# Fitting an antibody to a charged patch of helix, loop and strand

How does a binder grip a surface where acidic and basic side chains sit side by side? Water already suits these groups, so a binder that covers them must offer replacement hydrogen bonds while fitting the nonpolar atoms between them. Here that surface belongs to a helix-turn-helix transcriptional regulator from Actinomycetes, and the binder is an antibody Fv.

Target sequence: MVTATSSRALAHPARDEIRLDGVLHALADPVRMCVVRELASDGGELSCSRFALPVTKSTTTHHFRVLRESGVIRQIYRGTAKMNVLRREDLDAVFPGLLDGVLAAAAAEASREA

Starting design: VH: QVQLQQSRAELARPGASVKMSCKASGYDIAKKYMQWVKQRPGQALEWIGYINLYANSVKNNQKFKDKATLTADKSSSTAYMQLSSLTSDDSAVYYCARGGDYLDYWGQGTTLTVSS VL: DIVLTQSPAILSVTPGDSVSLSCRASQSSDDPPHWYQQRSHESPRLLITYASELASGIPSRFSGNGSGTDFTLNINSVETEDFGMYFCQQLDNGAFTFGGGTKLEIK

Computed backbone of the complex, before any changes:
């Protein structure tokens, strides 16, 4: 018997379960950083199909799982679409300044390489 | 509130280039995807590409890789598309439209006529 | 790349009829199709997002459904303002694809 949520519900850490080492690990990959930068720019929900990632679909799924399980993003279903949103309010609450600092550093790095 | 105002109709000769503009108001153009779409008379919509300045991301439909160049200027809140090496096949209405997954706001279109 | 096939190409109806427009994708995507209306001499406007969600300001006579590769736009009791072109659009790996369109015209 299924109790509260459908089998399609995805596991996410609660705010107080978000760990610094998990977040830093999740952000320490060029593909995942690209996803985070695009989500931060848009400010809303983006489906997984929005991202033009240079990897296989199975590898893409792995990257989104790492971001979700670390607490960097929340994934929800909207029909069949798997939507991604940055957990900015949660990250800012547990690690003040971390996300903005990382995003600023990423932007600075991108400017040097352009 | 959100508006996309496109530049006026263009008449060009084969082999020339044209640069169209799409001025955005009501939001920060740098933070959203701007898409470009081609439509020949009586035909379907055809995706050209997008630009997202904050993400430093530009992608063209492969069909338009050597045809269309997408740029944008945050200070003037304007996106641009340049079409090069024009042929009669480039005669169409060109739309700019805002959106990541879907297109929620559209410009009024710019008509390009390429004639010899 | 996803190919979207819309059918029929032309649908002739009388105001008050209820109709269904088909959009078939060549393969599944994580982003269900979105639907647009384009009246004669106008820009397209968004009708439906993610197969079934009504866009802001769109009348409830429009609805969408479907899953996998088969999607449908429904118009209950067509009004004179509804005649025009209808396009579906899907997103895959950062690229947009549009269907060929269905022309809804007065019989």
């Amino acid at each position: 018997m299924v109790t509260a949520t459908s089998s399609r519900a995805l596991a996410h850490p609660a705010r107080d379960e978000i760990r610094l080492d998990g977040v830093l690990h999740a952000l320490a990959d060029p593909v995942r950083m690209c996803v985070v930068r695009e989500l931060a720019s848009d400010g809303g929900e983006l489906s997984c199909s929005r991202f033009a990632l240079p990897v296989t679909k199975s590898t893409t799924t792995h990257h989104f799982r790492v971001l979700r399980e670390s607490g960097v993003i929340r994934q929800i279903y909207r029909g069949t679409a798997k939507m991604n949103v940055l957990r900015r309010e949660d990250l800012d609450a547990v690690f003040p300044g971390l996300l903005d600092g990382v995003l600023a550093a990423a932007a600075a790095e991108a400017s040097r390489e352009a | 509130q959100v508006q996309l105002q496109q530049s006026r109709a263009e008449l060009a000769r084969p082999g020339a280039s044209v640069k169209m503009s799409c001025k955005a108001s009501g939001y920060d153009i740098a933070k959203k995807y701007m898409q470009w779409v081609k439509q020949r008379p009586g035909q379907a919509l055809e995706w050209i590409g997008y630009i997202n300045l904050y993400a430093n991301s530009v992608k063209n439909n492969q069909k338009f890789k050597d045809k269309a160049t997408l740029t944008a200027d945050k200070s003037s809140s304007t996106a641009y598309m340049q079409l090069s090496s024009l042929t009669s096949d480039d005669s169409a209405v060109y739309y700019c439209a805002r959106g990541g997954d879907y297109l929620d706001y559209w410009g009024q279109g710019t008509t390009l006529t390429v004639s010899s | 790349d996803i190919v979207l096939t819309q059918s029929p190409a032309i649908l002739s109806v009388t105001p008050g009829d209820s109709v269904s427009l088909s959009c078939r994708a060549s393969q599944s995507s994580d982003d269900p199709p979105h639907w647009y209306q384009q009246r004669s001499h106008e820009s397209p406007r968004l009708l439906i997002t993610y197969a079934s969600e009504l866009a802001s300001g769109i009348p409830s006579r429009f609805s969408g459904n479907g899953s996998g590769t088969d999607f449908t736009l429904n118009i209950n009791s067509v009004e004179t303002e509804d005649f025009g072109m209808y396009f579906c659009q899907q997103l895959d790996n950062g690229a947009f694809t549009f269907g060929g369109g269905t022309k809804l015209e007065i019989k």

Every structure here is a computed model, and every outcome a prediction rather than a measurement. Binder residues are marked VH or VL and numbered sequentially along each chain; unmarked residues are the target's. A script makes each variant from the running best, initially the starting design.

## The helix face and the Arg50 loop

What follows from mutating VH lysine 32 to methionine, VH asparagine 52 to arginine, VH tyrosine 54 to arginine and VL glutamate 53 to aspartate? The lysine and glutamate form salt bridges with target Asp42 and Arg78, respectively. The asparagine grazes Ser41, while the tyrosine contacts Ser41 and Arg37.

Prediction: A large loss of binding. VH Arg52 pairs with Glu38, but both original salt bridges disappear, probably outweighing that addition.

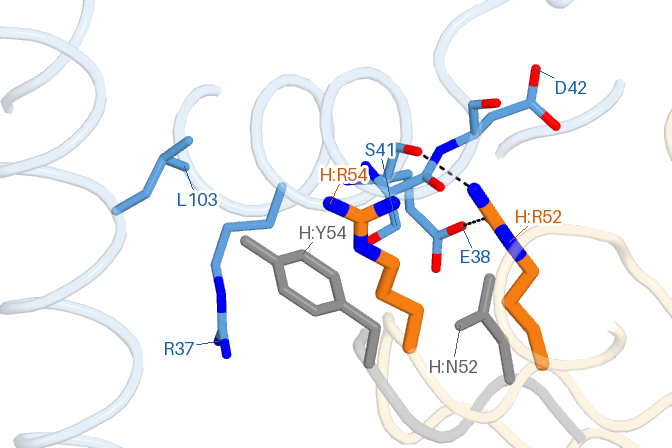
VH asparagine 52 and tyrosine 54, each to arginine, near Glu38 and Ser41, with old side chains gray, new ones orange and target residues blue. Here and below, any dashes link polar atoms that lie close in one sampled model; the text goes by what most predictions agree on, which may be fewer bonds.

What about VL phenylalanine 96 to isoleucine, replacing a ring that just brushes Arg50?

Prediction: Binding is essentially unchanged, and the running best stays. Isoleucine makes no lasting target contact, suggesting the ring contributes little directly.

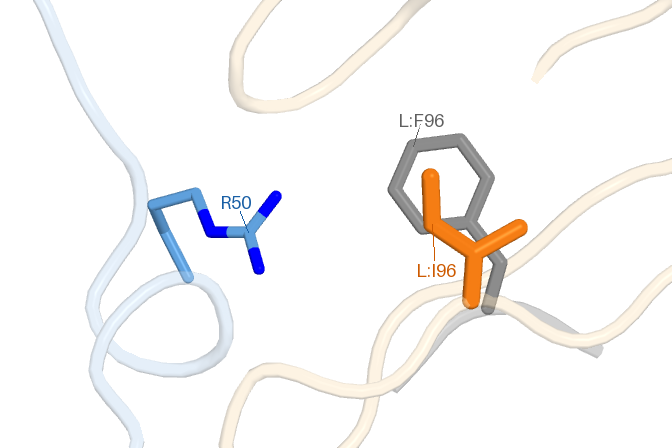
VL phenylalanine 96 to isoleucine, beside Arg50.

How do VH tyrosine 54 to phenylalanine, VL leucine 91 to phenylalanine and VL asparagine 93 to threonine fare together? The tyrosine meets Arg37 and Ser41, the leucine rests against Ser49 and Arg50, and the asparagine hydrogen-bonds to the backbones of Ser49 and Leu53.

Prediction: This is a far poorer predicted binder. The model cannot place it reliably, so no contacts are available to explain why.

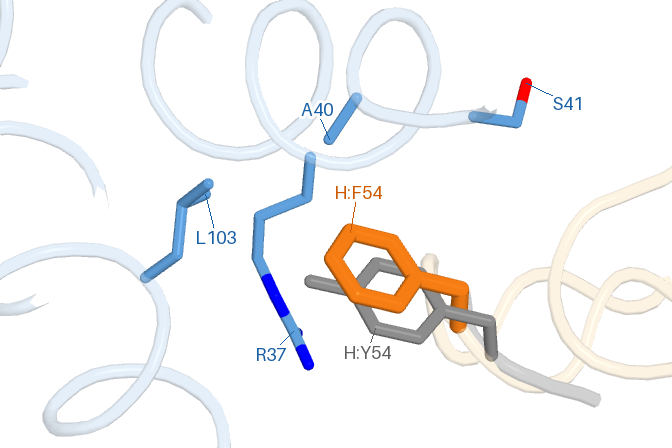
VH tyrosine 54 to phenylalanine, near Arg37 and Ser41.

What happens with VH tyrosine 33 to aspartate, VH aspartate 101 to glutamate, VL aspartate 30 to serine and VL asparagine 93 to valine? The tyrosine hydrogen-bonds to Glu38 and lies against Arg50. VH Asp101 holds Ser47, VL Asp30 pairs with Lys57, and the asparagine holds Ser49 and Leu53.

Prediction: Affinity is expected to fall sharply. VH Asp33 forms a salt bridge with Arg50, but hydrogen bonds to Arg37, Glu38, Ser41 and Asp42 vanish. Charge may be a poor substitute for the ring, though four mutations share the result.

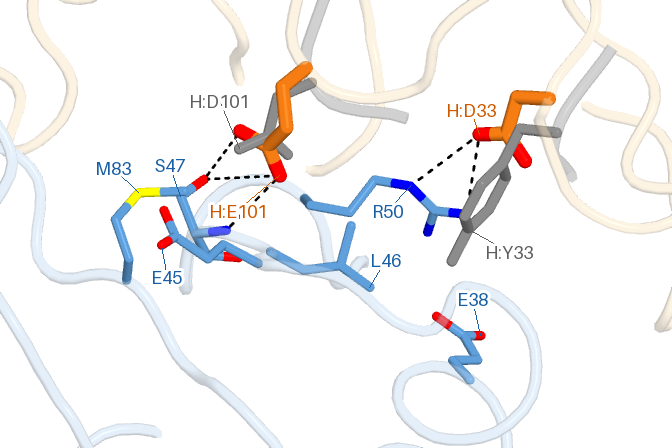
VH aspartate 101 to glutamate and VH tyrosine 33 to aspartate, near Glu38, Ser47 and Arg50.

What comes of VL proline 32 to glutamate, VL aspartate 92 to glutamate and VL glycine 94 to alanine? The proline sits against Ala81, the aspartate skims Ser49, and the glycine's backbone hydrogen-bonds to Ser49 and Arg50.

Prediction: The mutations are predicted to weaken binding. VL Glu32 bonds to Thr80 and VL Ala94 adds packing, but VL Tyr50 leaves Ala81 and VL Asn93 releases Leu53. Replacing proline and glycine may reshape the loops.

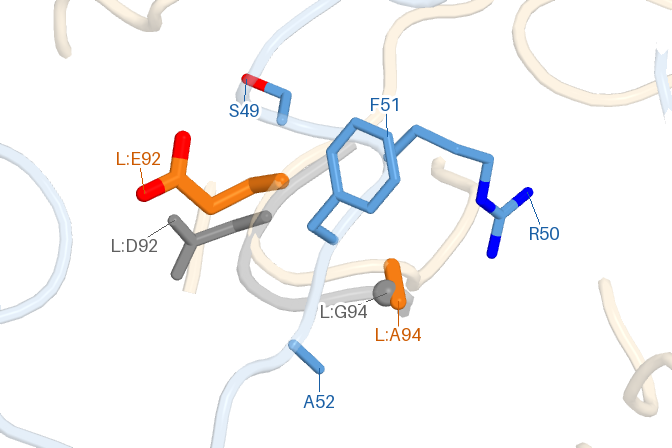
VL glycine 94 to alanine and VL aspartate 92 to glutamate, near Ser49, Arg50 and Ala52.

And VH tyrosine 50 to glycine, VL asparagine 93 to threonine and VL phenylalanine 96 to tryptophan? The tyrosine presses against Arg50, the phenylalanine grazes it, and the asparagine bonds to Ser49 and Leu53.

Prediction: A large predicted loss, with no dependable arrangement of the complex. Removing a ring beside Arg50 is a plausible cause, but it is not tested alone.

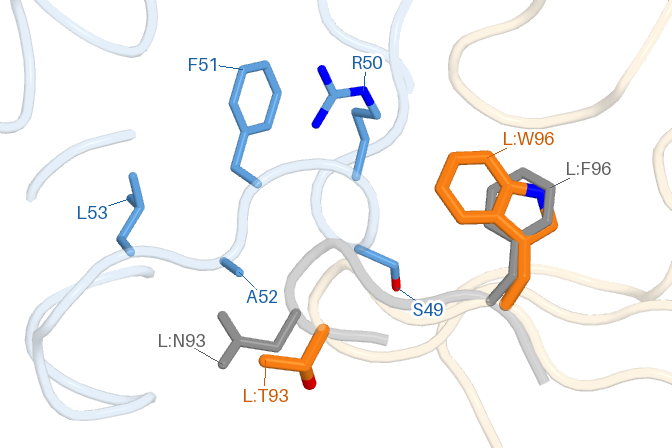
VL asparagine 93 to threonine and VL phenylalanine 96 to tryptophan, near Ser49, Arg50 and Leu53.

## Glu38 and the edges of the site

What does VH tyrosine 33 to phenylalanine do alone? It removes just the hydroxyl from a residue that bonds to Glu38 and lies against Arg50.

Prediction: Affinity holds about level, so tyrosine stays. Phenylalanine contacts both target residues, and VH Ser57 picks up a hydrogen bond to Glu38. The hydroxyl appears dispensable here.

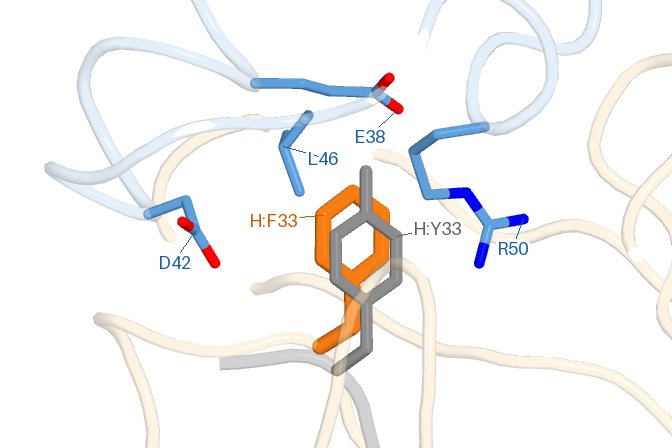
VH tyrosine 33 to phenylalanine, near Glu38 and Arg50.

How does binding respond to VH serine 57 to leucine? In the running best, this serine hardly reaches Glu38.

Prediction: The mutation is predicted to strengthen binding and is carried forward. Leucine settles against Cys34 and Glu38. Even charged residues have carbon atoms to pack against, and this fit apparently outweighs losing the Asp42 salt bridge and the Leu53 hydrogen bond.

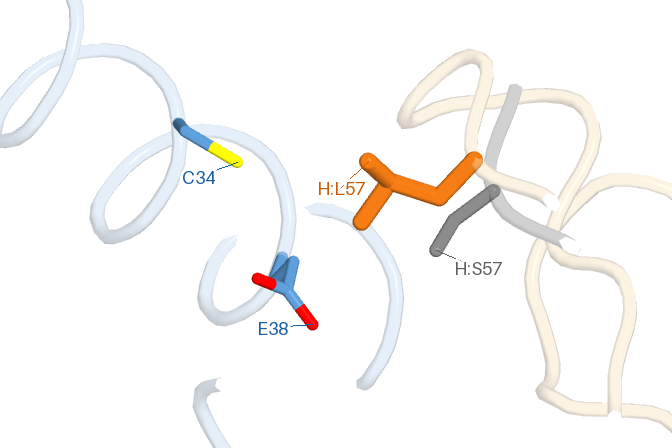
VH serine 57 to leucine, beside Cys34 and Glu38.

What results from VH asparagine 56 to arginine, VH aspartate 104 to glutamate, VL aspartate 30 to threonine and VL aspartate 92 to glutamate? The asparagine brushes Arg37 and Ala110, and VH Asp104 has no regular target contact. VL Asp30 now only skims Thr80 through Lys82, and VL Asp92 grazes Ser49.

Prediction: A predicted gain, and all four join the running best. VL Thr30 hydrogen-bonds to Ser49 and, through its backbone, to Thr80 and Ala81, while VH Arg56 rests on Ala110. These contacts may explain the gain, though no mutation is isolated.

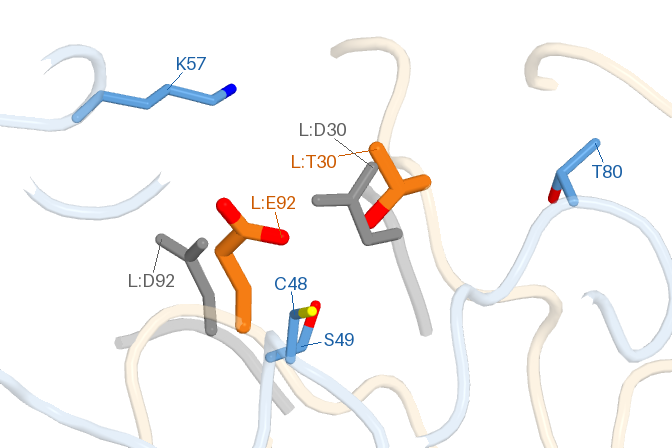
VL aspartate 30 to threonine and VL aspartate 92 to glutamate, near Ser49, Lys57 and Thr80.

What is the effect of VH asparagine 52 to glycine, VH aspartate 101 to isoleucine, VL aspartate 31 to glutamate and VL phenylalanine 96 to tyrosine? The asparagine now hydrogen-bonds to Ser41, both aspartates to Ser47, and VL Asp31 also to Ser49. The phenylalanine brushes Arg50.

Prediction: Predicted affinity falls. VL Tyr96 gains a bond to Arg50, but VH Gly52 and VH Ile101 lose their hydrogen bonds, and VL Glu31 keeps only the one to Ser47. Depriving the target's serines of partners is a likely cost.

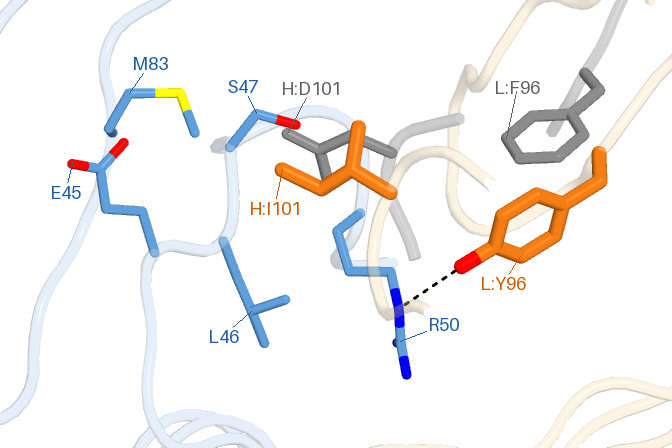
VH aspartate 101 to isoleucine and VL phenylalanine 96 to tyrosine, near Leu46, Ser47 and Arg50.

## The VH loops along the helices

Where do VH lysine 32 to serine, VH arginine 56 to lysine and VH leucine 57 to histidine lead? The old residues contact the Asp42 backbone, Ala110 and Glu38, respectively.

Prediction: They are predicted to diminish binding. VH Lys56 and VH His57 add hydrogen bonds to Ala110 and Glu38, while the bond to Asp42 goes. The new bonds may do little more than replace those to water.

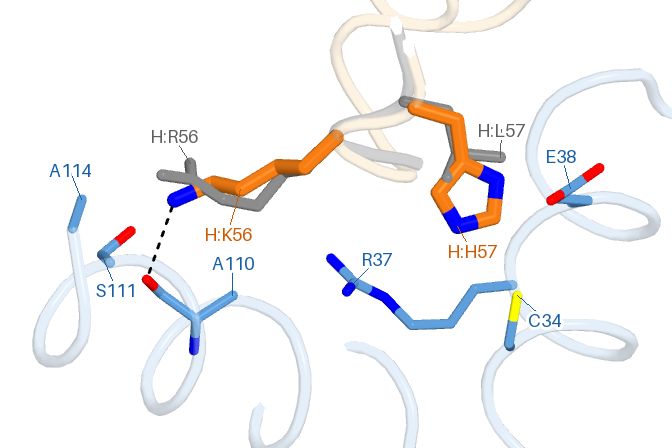
VH arginine 56 to lysine and VH leucine 57 to histidine, near Glu38 and Ala110.

What of VH lysine 31 to arginine, VH tyrosine 33 to phenylalanine, VH asparagine 52 to leucine and VL aspartate 31 to valine? The lysine's backbone and the asparagine bond to Ser41, the tyrosine to Glu38, and the aspartate to Ser47 and Ser49.

Prediction: The variant is a poorer predicted binder. VH Arg31 adds bonds to the target backbone and VH Leu52 meets Glu38, but the three nonpolar replacements all surrender hydrogen bonds, perhaps too many at once.

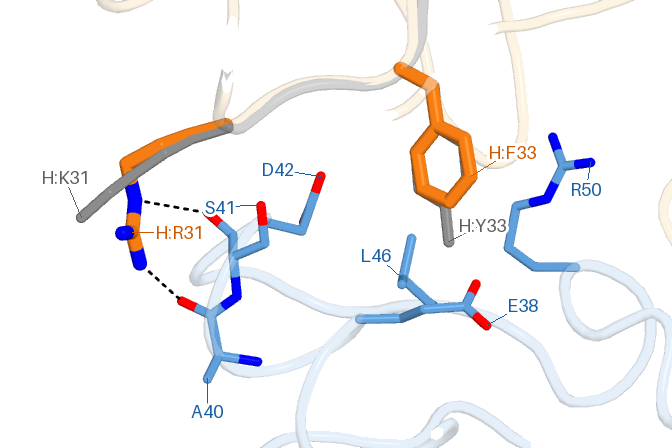
VH tyrosine 33 to phenylalanine and VH lysine 31 to arginine, near Glu38, Ser41 and Arg50.

What if VH asparagine 52 to leucine comes with VH alanine 55 to valine and VL serine 29 to isoleucine? The asparagine bonds to Ser41, the alanine touches Glu38, and the serine grazes Thr80.

Prediction: Predicted affinity rises, making this the running best. VH Leu52 lies against Glu38 and VH Val55 against Arg37, which VH Tyr54 releases; VL Ile29 still only grazes Thr80. Nonpolar packing along the helix probably helps, but the leucine also appears in the preceding loss and cannot claim the credit alone.

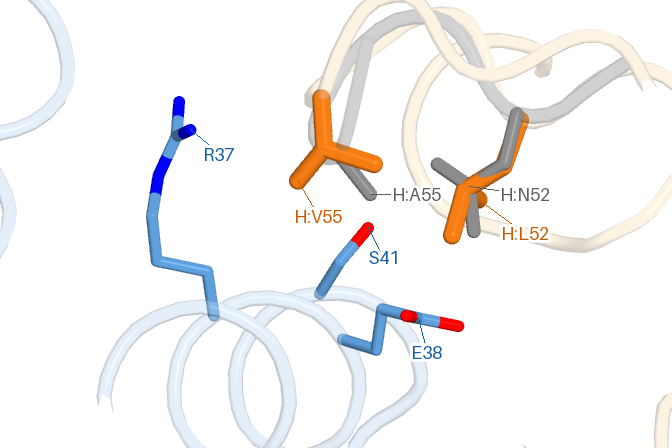
VH alanine 55 to valine and VH asparagine 52 to leucine, near Arg37, Glu38 and Ser41.

## Tyrosines facing the strands and Arg50

How does VL tyrosine 50 to phenylalanine fare? The ring lies across Arg78, Ala81 and Met83.

Prediction: No appreciable change, and tyrosine is retained. Phenylalanine covers the same residues, suggesting that the ring does the work.

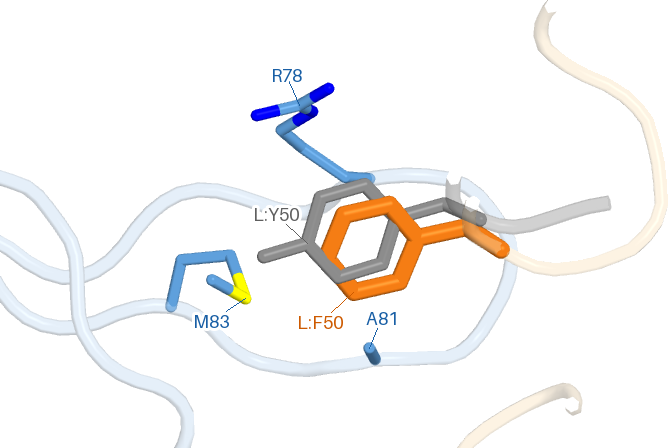
VL tyrosine 50 to phenylalanine, beside Arg78, Ala81 and Met83.

What follows VH tyrosine 33 to asparagine, VH tyrosine 54 to glutamine, VH arginine 56 to tyrosine and VL leucine 91 to tyrosine? VH Tyr33 contacts Glu38, Leu46 and Arg50, and VH Tyr54 touches Ser41. The arginine now bonds to Ser111, and the leucine meets Ser49 and Arg50.

Prediction: Binding is predicted to weaken greatly, and the model finds no trustworthy placement. Disturbing two neighbors of Arg50 could be responsible.

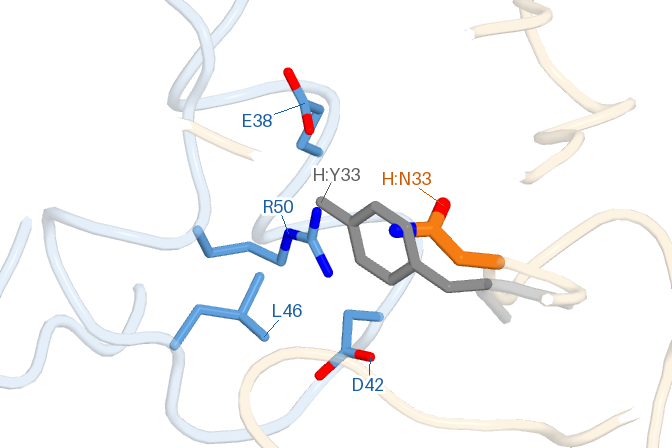
VH tyrosine 33 to asparagine near Glu38, Leu46 and Arg50, with the variant overlaid on the earlier design's pose.

What does VH tyrosine 33 to threonine do by itself? The tyrosine bonds to Glu38 and spans Leu46 and Arg50.

Prediction: Predicted affinity falls steeply. Threonine touches and hydrogen-bonds to Arg50 but loses Glu38 and Leu46, and the backbones of VH Gly100 and VL Gly94 both release Arg50. Since phenylalanine alone is tolerated, the ring probably positions Arg50 for those bonds.

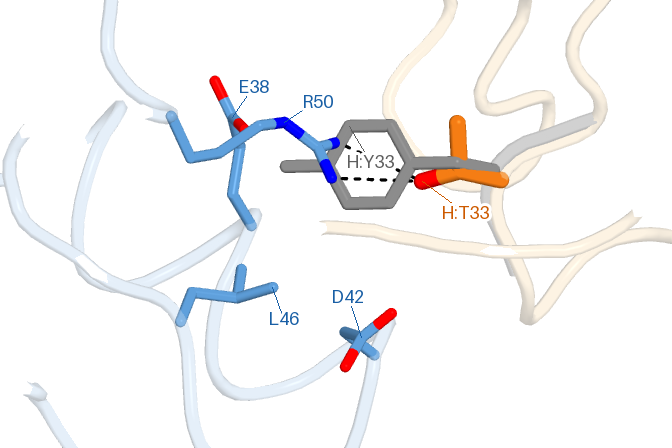
VH tyrosine 33 to threonine, near Glu38, Leu46 and Arg50.

## The whole interface

The overall best is a far better predicted binder than the start, with a confidently modeled interface. It carries Leu52, Val55, Arg56, Leu57 and Glu104 in VH, and Ile29, Thr30 and Glu92 in VL.

Final design: VH: QVQLQQSRAELARPGASVKMSCKASGYDIAKKYMQWVKQRPGQALEWIGYILLYVRLVKNNQKFKDKATLTADKSSSTAYMQLSSLTSDDSAVYYCARGGDYLEYWGQGTTLTVSS VL: DIVLTQSPAILSVTPGDSVSLSCRASQSITDPPHWYQQRSHESPRLLITYASELASGIPSRFSGNGSGTDFTLNINSVETEDFGMYFCQQLENGAFTFGGGTKLEIK

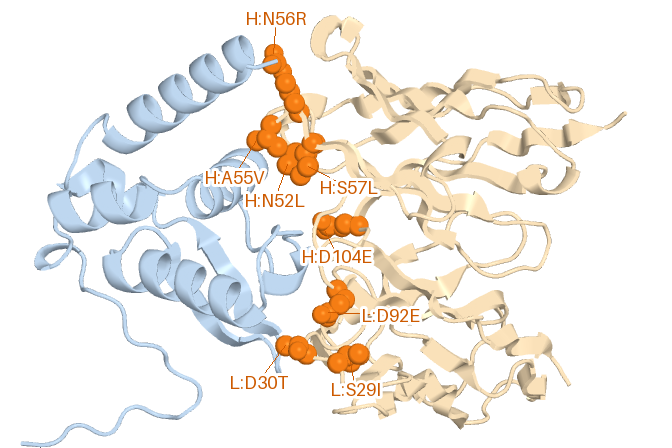
The final complex, with the target pale blue, the binder pale orange and side chains that differ from the start as orange spheres.

The predictions favor surrounding target Arg50 with an aromatic ring at VH 33, packing from VH Tyr50 and VL Leu91, and backbone hydrogen bonds from VH Gly100 and VL Gly94. Along Arg37 and Glu38 they favor aliphatic side chains: leucine at VH 57, the only gain from a single mutation, and less certainly leucine at VH 52 and valine at VH 55.

Elsewhere, the favored models keep hydrogen-bonding partners at VH Lys32 for Asp42, VH Asp101 for Ser47, and VL Asp31 for Ser47 and Ser49. On the strands, a ring at VL 50 and glutamate at VL 53 meet Arg78.

The predictions argue most clearly against a small polar residue at VH 33. More tentatively, they discourage removing several hydrogen bonds at once or trading established contacts for new polar ones.